Scientist: The target is a threonyl/alanyl tRNA synthetase SAD domain-containing protein. Where does our nanobody sit?

Colleague: On strands mixing charged residues with leucines, beside a helix. All structures and binding effects here are computed rather than measured.

Scientist: The target's sequence is MPATDPRQHSAEHILTSVFGRLFNGKLLDTRFKGTKVRCDFSVQSGLPLEQIIAQAEAKANGIISQNLDVTFEQMTAAEAAAYCSLHRLPEGAQDVRLVRIGQDVITPCSGPHVGNTSEIGRLRIRTWNWAEPGLVRLTFVVE

The starting binder is DVQLVESGGGLVQPGGSLRLSCAASESISDYYAMAWYRQGPGEQRELVAVITSFGEPVYADSVKGRFTISRDNAKNMVYLLMSNLRPEDTAVYYCNRLAEGPWGQGTQVTVSS

In silico complex, binder last:
């Protein structure tokens, strides 16, 4: 289901960036289920799952607590290529909306977002498991 | 429950191509990731390709540049186009919703000279 809660959606972008930085991970699947968000992330790490989750939650909340502005930039696909992957664009797309959270979290996205990370609240990972080796399935809430 | 039926496997020479198909028993939304896996003789099942919930393909390093995953939501189909096949690609290939459901019978791909 597409995201309808800006707090959840902005939190998901931050968590995705954190998995990328810490574990060379990639978001494979997202499901917005009322108050919970389920994410499937690939990971490359030898850490126990509990440590992966703890580090991801702490880093994500650290970013949220910096009270970072969320900005939106419309630009050409050629310009956007300097900042992020364009795989998610429809065929033939000439324009991209980029969502920037602070300086380091940059994603093409047309969905709803908060204006500042102070609006998100606290990200809390509620459940987690290995769906298969190298694939973390988790749910989180924002409080 | 969603049933997934794999087809399109066969015997092919090295360097050849095959297109695998995965038919779903119910609608597969654009919002769900789908994946292809394979299991070679005496090996564990491994993830080969994912088409993410937002349409981005992701590949295992061993198949990058040779395999292409795609989906056709109107037909409830997921495809794996395999090019430049090698003997090490020999395996039973399965599709699944990131290991969320029961596994199908798979489709055998055999690459030999």
């Amino acid at each position: 289901m597409p995201a309808t809660d800006p707090r959840q959606h902005s939190a998901e972008h931050i968590l995705t960036s954190v998995f990328g930085r810490l574990f060379n991970g990639k978001l494979l699947d997202t499901r917005f289920k009322g108050t919970k968000v389920r994410c499937d992330f690939s990971v490359q790490s030898g850490l126990p799952l509990e440590q992966i989750i703890a580090q991801a939650e702490a880093k994500a909340n650290g970013i949220i607590s910096q009270n970072l502005d969320v900005t939106f930039e419309q630009m050409t696909a050629a310009e956007a290529a300097a900042y992020c992957s364009l795989h998610r664009l429809p065929e033939g797309a000439q324009d991209v909306r980029l969502v920037r959270i602070g300086q380091d979290v940059i994603t093409p996205c047309s969905g709803p977002h908060v204006g500042n990370t102070s609006e998100i609240g606290r990200l809390r990972i509620r459940t987690w498991n290995w769906a298969e080796p190298g694939l973390v399935r988790l749910t989180f809430v924002v409080e | 429950d969603v049933q997934l039926v794999e087809s399109g496997g066969g015997l092919v020479q090295p360097g050849g191509s095959l297109r695998l198909s995965c038919a779903a028993s119910e609608s597969i939304s654009d919002y769900y990731a789908m994946a292809w896996y394979r299991q070679g003789p005496g090996e564990q099942r491994e993830l080969v390709a994912v088409i993410t919930s937002f349409g981005e393909p992701v590949y295992a390093d061993s198949v990058k540049g040779r395999f292409t995953i795609s989906r056709d939501n109107a037909k409830n189909m997921v495809y794996l186009l395999m090019s430049n096949l090698r003997p090490e690609d020999t395996a039973v290939y399965y599709c699944n919703r990131l290991a969320e459901g029961p596994w199908g019978q798979g489709t055998q791909v055999t690459v030999s000279s």

Numbering is sequential along each chain, without an antibody scheme. In the binder's CDR2, are serine 53 to glutamate and phenylalanine 54 to glycine likely to make it stickier?

Colleague: Ser53 pairs backbones with target Leu28 and touches Asp29; Phe54 rests against target Leu27 and Arg88. No, likely far less sticky. No reliable pose emerges. Glutamate may repel Asp29, while glycine gives up the ring's packing.

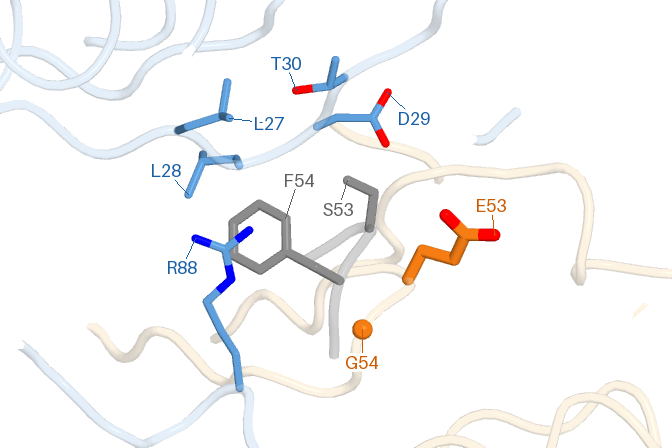
Serine 53 to glutamate and phenylalanine 54 to glycine are overlaid on the earlier pose, old side chains gray and new orange, with target Leu27, Asp29 and Arg88 in blue. In every panel, a dashed line is a polar contact in that particular model; the discussion ignores those that don't recur across predictions.

Scientist: True or false: tyrosine 31 to glutamine with leucine 98 to tyrosine changes binding very little.

Colleague: Tyr31 touches target Met1 and Pro2; Leu98, in CDR3, meets target Asp40 and hydrogen-bonds through its backbone to Arg137. False; predicted binding deteriorates. The pose is uncertain, but tyrosine may fit leucine's space poorly.

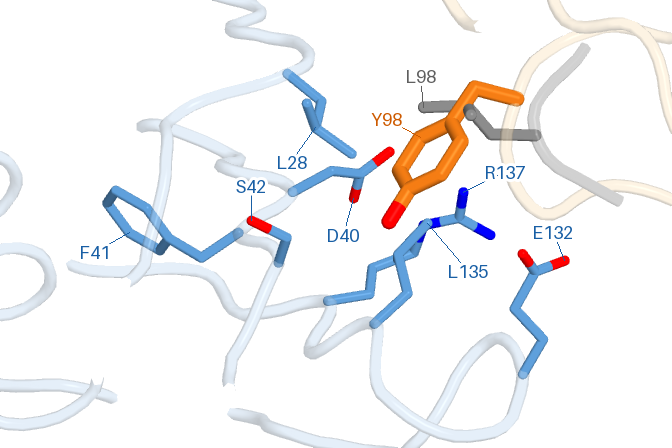
Leucine 98 to tyrosine is overlaid on the earlier pose near target Asp40 and Arg137.

Scientist: With phenylalanine 54 to histidine and glycine 55 to asparagine, does the binder become less sticky?

Colleague: Phe54 lies against target Leu27 and Arg88; Gly55 has no steady partner. No, it is predicted to be stickier, and becomes the template, the design we build on. His54 keeps both contacts, Asn55 grazes target His87, and binder Pro57 now packs there, perhaps because the loop settles closer.

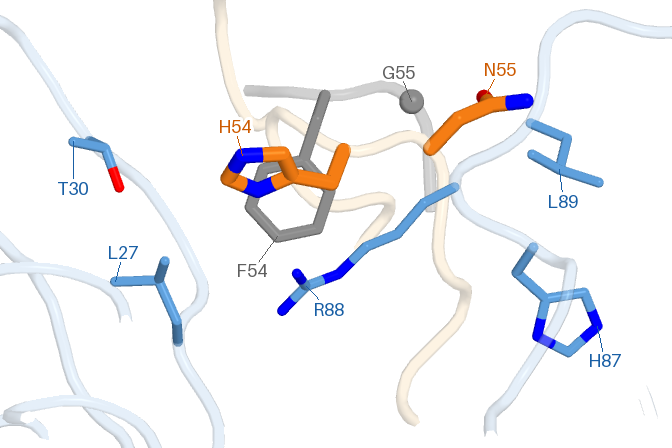
Phenylalanine 54 to histidine and glycine 55 to asparagine appear with target Leu27, His87 and Arg88.

Scientist: What happens to affinity with threonine 52 to aspartate and arginine 97 to proline?

Colleague: Thr52 contacts target Leu28; Arg97 sits near the similarly charged target Arg31. Predicted affinity falls sharply, with no dependable pose. Charge against leucine may be costly, and proline may distort CDR3.

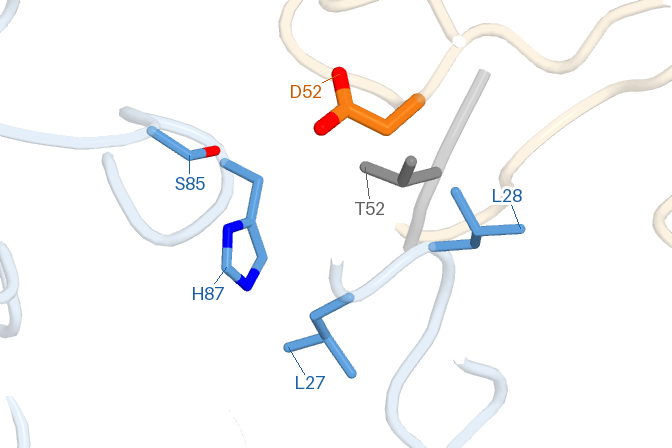
Threonine 52 to aspartate appears with target Leu28 and His87.

Scientist: Can I order tyrosine 31 to lysine with asparagine 55 to glycine without worrying about losing binding?

Colleague: Tyr31 now only brushes target Met1, Asp29 and Thr30, as Asn55 does His87. No, binding likely drops. Lys31 and Gly55 skim target Asp29 and His87 respectively, and binder Pro57 loses its packing, suggesting Asn55 helps shape the loop.

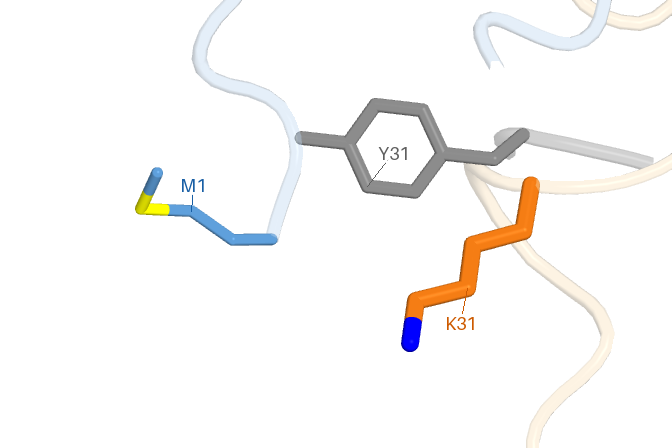
Tyrosine 31 to lysine appears with target Met1.

Scientist: Would you expect histidine 54 to aspartate and glutamate 56 to threonine to destabilise the complex?

Colleague: His54 meets target Leu27 and Arg88; Glu56 forms a salt bridge with target Lys26 and touches His87. Yes, likely severely. The binder cannot be placed confidently; losing both ring and bridge is a plausible cause.

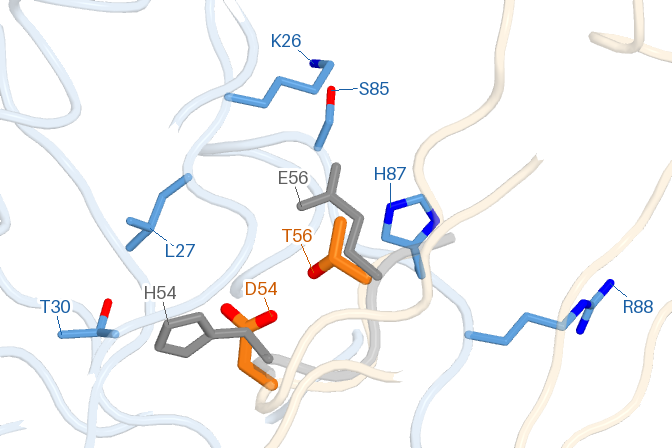
Histidine 54 to aspartate and glutamate 56 to threonine appear with target Lys26, His87 and Arg88.

Scientist: Are alanine 33 to serine and glutamate 56 to alanine likely to make it stickier?

Colleague: Ala33, in CDR1, nestles against target Asp29 with a backbone hydrogen bond; Glu56 pairs with target Lys26. No, likely much less sticky, without a settled pose. Alanine cannot form that salt bridge, and serine may disturb a snug fit.

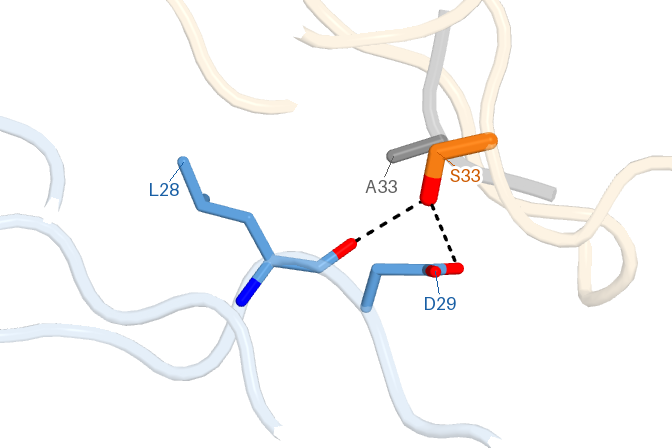
Alanine 33 to serine appears with target Leu28 and Asp29.

Scientist: True or false: tyrosine 31 to tryptophan with asparagine 55 to alanine changes binding very little.

Colleague: Both original residues touch the target only lightly. False; predicted binding deteriorates greatly. No convincing pose remains, and those light contacts don't explain so large a loss.

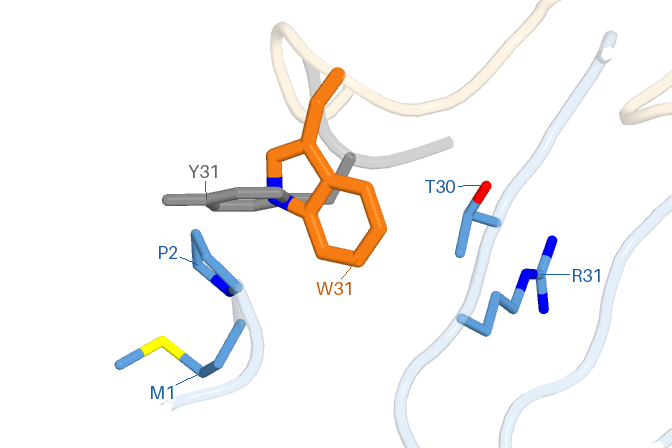
Tyrosine 31 to tryptophan appears with target Met1, Pro2 and Arg31.

Scientist: With tyrosine 31 to phenylalanine and leucine 98 to serine, does it become less sticky?

Colleague: Tyr31 skims the target, while Leu98 engages target Asp40 and Arg137. Yes, far less sticky in the prediction. Placement is unclear, but serine may be too small and polar to replace leucine.

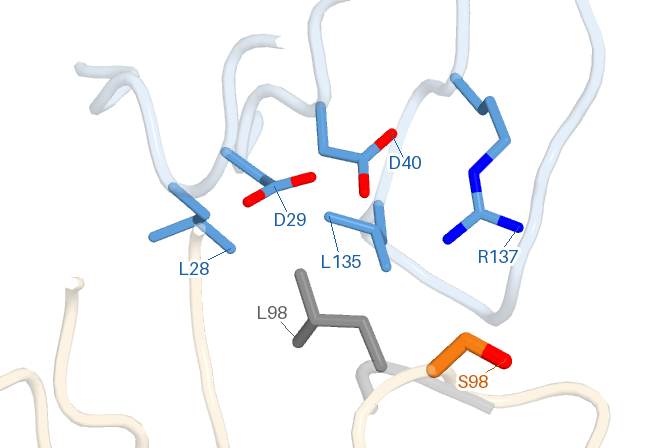
Leucine 98 to serine is overlaid on the earlier pose near target Asp40 and Arg137.

Scientist: What happens to affinity with proline 57 to valine and alanine 99 to serine?

Colleague: Pro57 leans on target His87; Ala99 grazes target Glu132. Predicted affinity falls. Val57 only brushes target Lys26, although Ser99 hydrogen-bonds to target Glu132 and Arg137, and binder Leu98 gains packing. Losing proline's contact and rigidity may outweigh those gains.

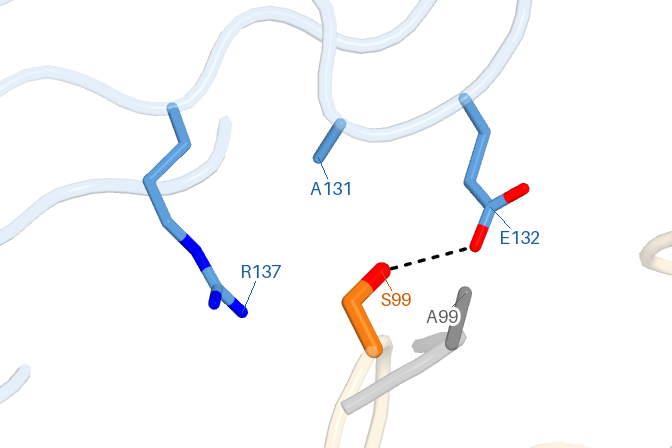
Alanine 99 to serine appears with target Glu132 and Arg137.

Scientist: Can I order alanine 33 to serine with leucine 98 to arginine without risking binding?

Colleague: Ala33 sits against target Asp29, and Leu98 against target Asp40. No, binding likely drops steeply, leaving no trustworthy pose. Arginine might seem to suit Asp40, but target Arg137 could repel it.

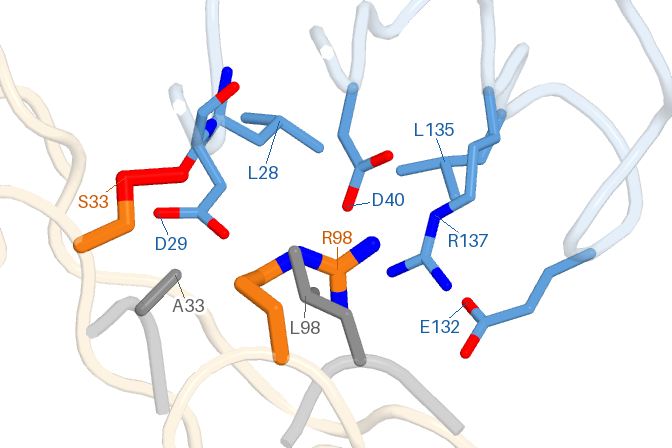
Alanine 33 to serine and leucine 98 to arginine appear with target Asp29, Asp40 and Arg137.

Scientist: Would you expect valine 50 to serine and leucine 98 to serine to destabilise the complex?

Colleague: Val50 just reaches target Leu28; Leu98 contacts target Asp40 and Arg137. Yes, likely greatly. The pose is unresolved, but both substitutions remove hydrophobic surface, which probably matters here.

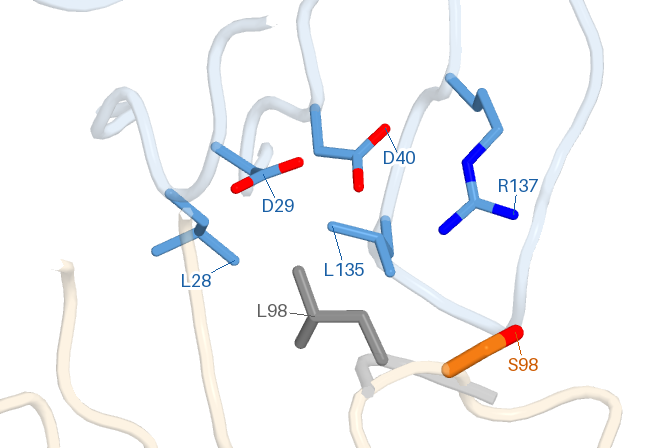
Leucine 98 to serine is overlaid on the earlier pose near target Leu28 and Leu135.

Scientist: Are tyrosine 32 to asparagine and serine 53 to threonine likely to make it stickier?

Colleague: Tyr32 rests on target Arg31; Ser53 touches target Asp29 and hydrogen-bonds to the Leu28 and Thr30 backbones. Yes, likely stickier, and both join the template. Asn32 grazes target Asp29 and Arg31. Thr53 loses the Thr30 bond but keeps the rest and adds packing against Leu28. Binder Leu98 gains target Leu28 and Leu135, though binder Glu56 loses its salt bridge. Better hydrophobic packing may explain the gain.

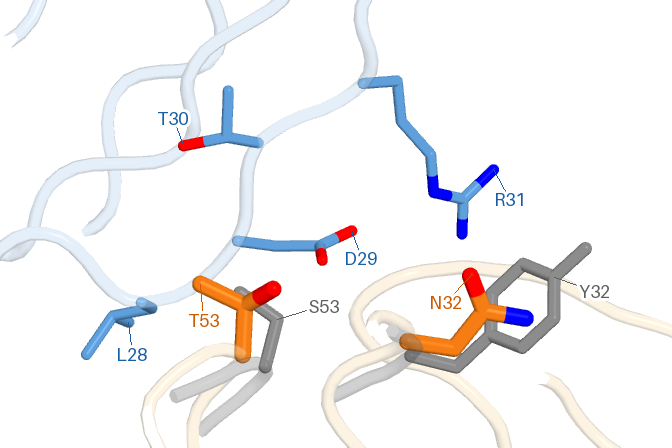
Tyrosine 32 to asparagine and serine 53 to threonine appear with target Leu28, Asp29 and Arg31.

Scientist: True or false: arginine 97 to glycine with glycine 101 to arginine changes binding very little.

Colleague: Arg97 brushes target Arg31; Gly101 has no steady partner. False; predicted binding improves, and the template takes both. Neither new residue makes lasting contact, and binder Glu100 loses its salt bridge to Arg31, so the contacts don't explain it. Moving positive charge away from Arg31 might help.

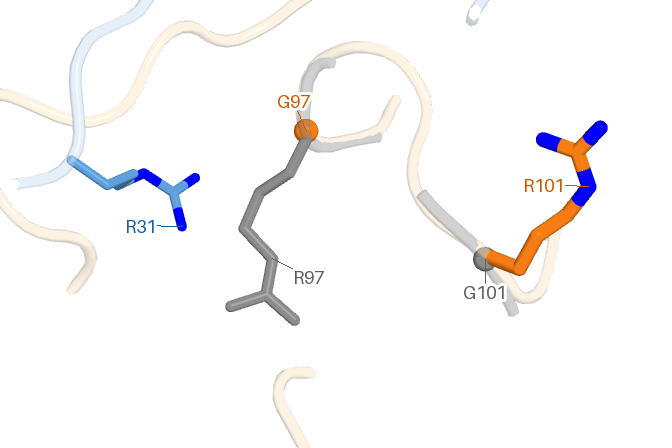
Arginine 97 to glycine and glycine 101 to arginine appear with target Arg31.

Scientist: With alanine 33 to methionine and threonine 53 to leucine, does it become less sticky?

Colleague: Ala33 and Thr53 make backbone hydrogen bonds to target Asp29 and Leu28 respectively. Yes, likely far less sticky, with no clear pose. Larger side chains may push those bonds apart.

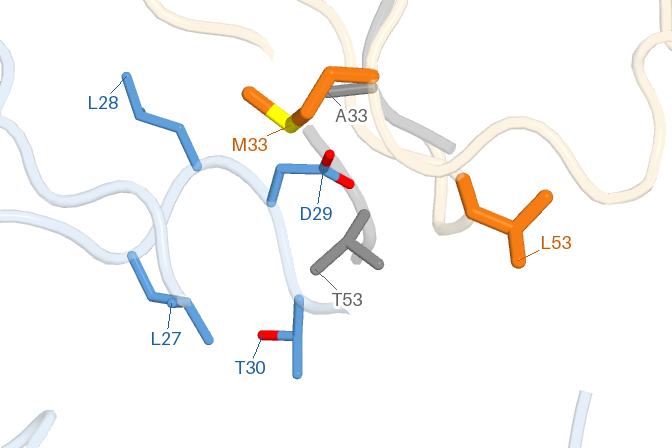
Alanine 33 to methionine and threonine 53 to leucine are overlaid on the earlier pose near target Leu28 and Asp29.

Scientist: Which design comes out best?

Colleague: The round fourteen template, carrying Asn32, Thr53, His54, Asn55, Gly97 and Arg101. It is predicted to bind far better than the start, with moderate confidence in its interface. Its sequence is DVQLVESGGGLVQPGGSLRLSCAASESISDYNAMAWYRQGPGEQRELVAVITTHNEPVYADSVKGRFTISRDNAKNMVYLLMSNLRPEDTAVYYCNGLAERPWGQGTQVTVSS

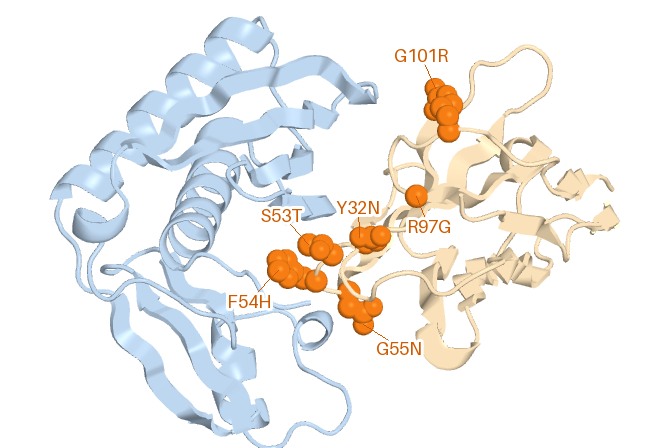
The final complex shows the target pale blue, the binder pale orange and the substituted side chains as orange spheres.

Scientist: What does this target want from a binder?

Colleague: The predictions favor compact Ala33, Thr52 and Thr53 against target Leu28 and Asp29. Toward target Lys26, His87 and Arg88, they favor a ring at binder position 54, acidic Glu56 and rigid Pro57, perhaps supported by Asn55. The binder's hydrophobic Leu98 covers target Leu28 and Leu135, its Tyr37 hydrogen-bonds to target Glu132, and its Glu100 pairs with target Arg38.

They disfavor acids at binder positions 52 to 54, bulk at 33 and 53, and replacing Tyr31, Glu56 or Leu98. Because substitutions come in pairs, each single-position preference remains an inference.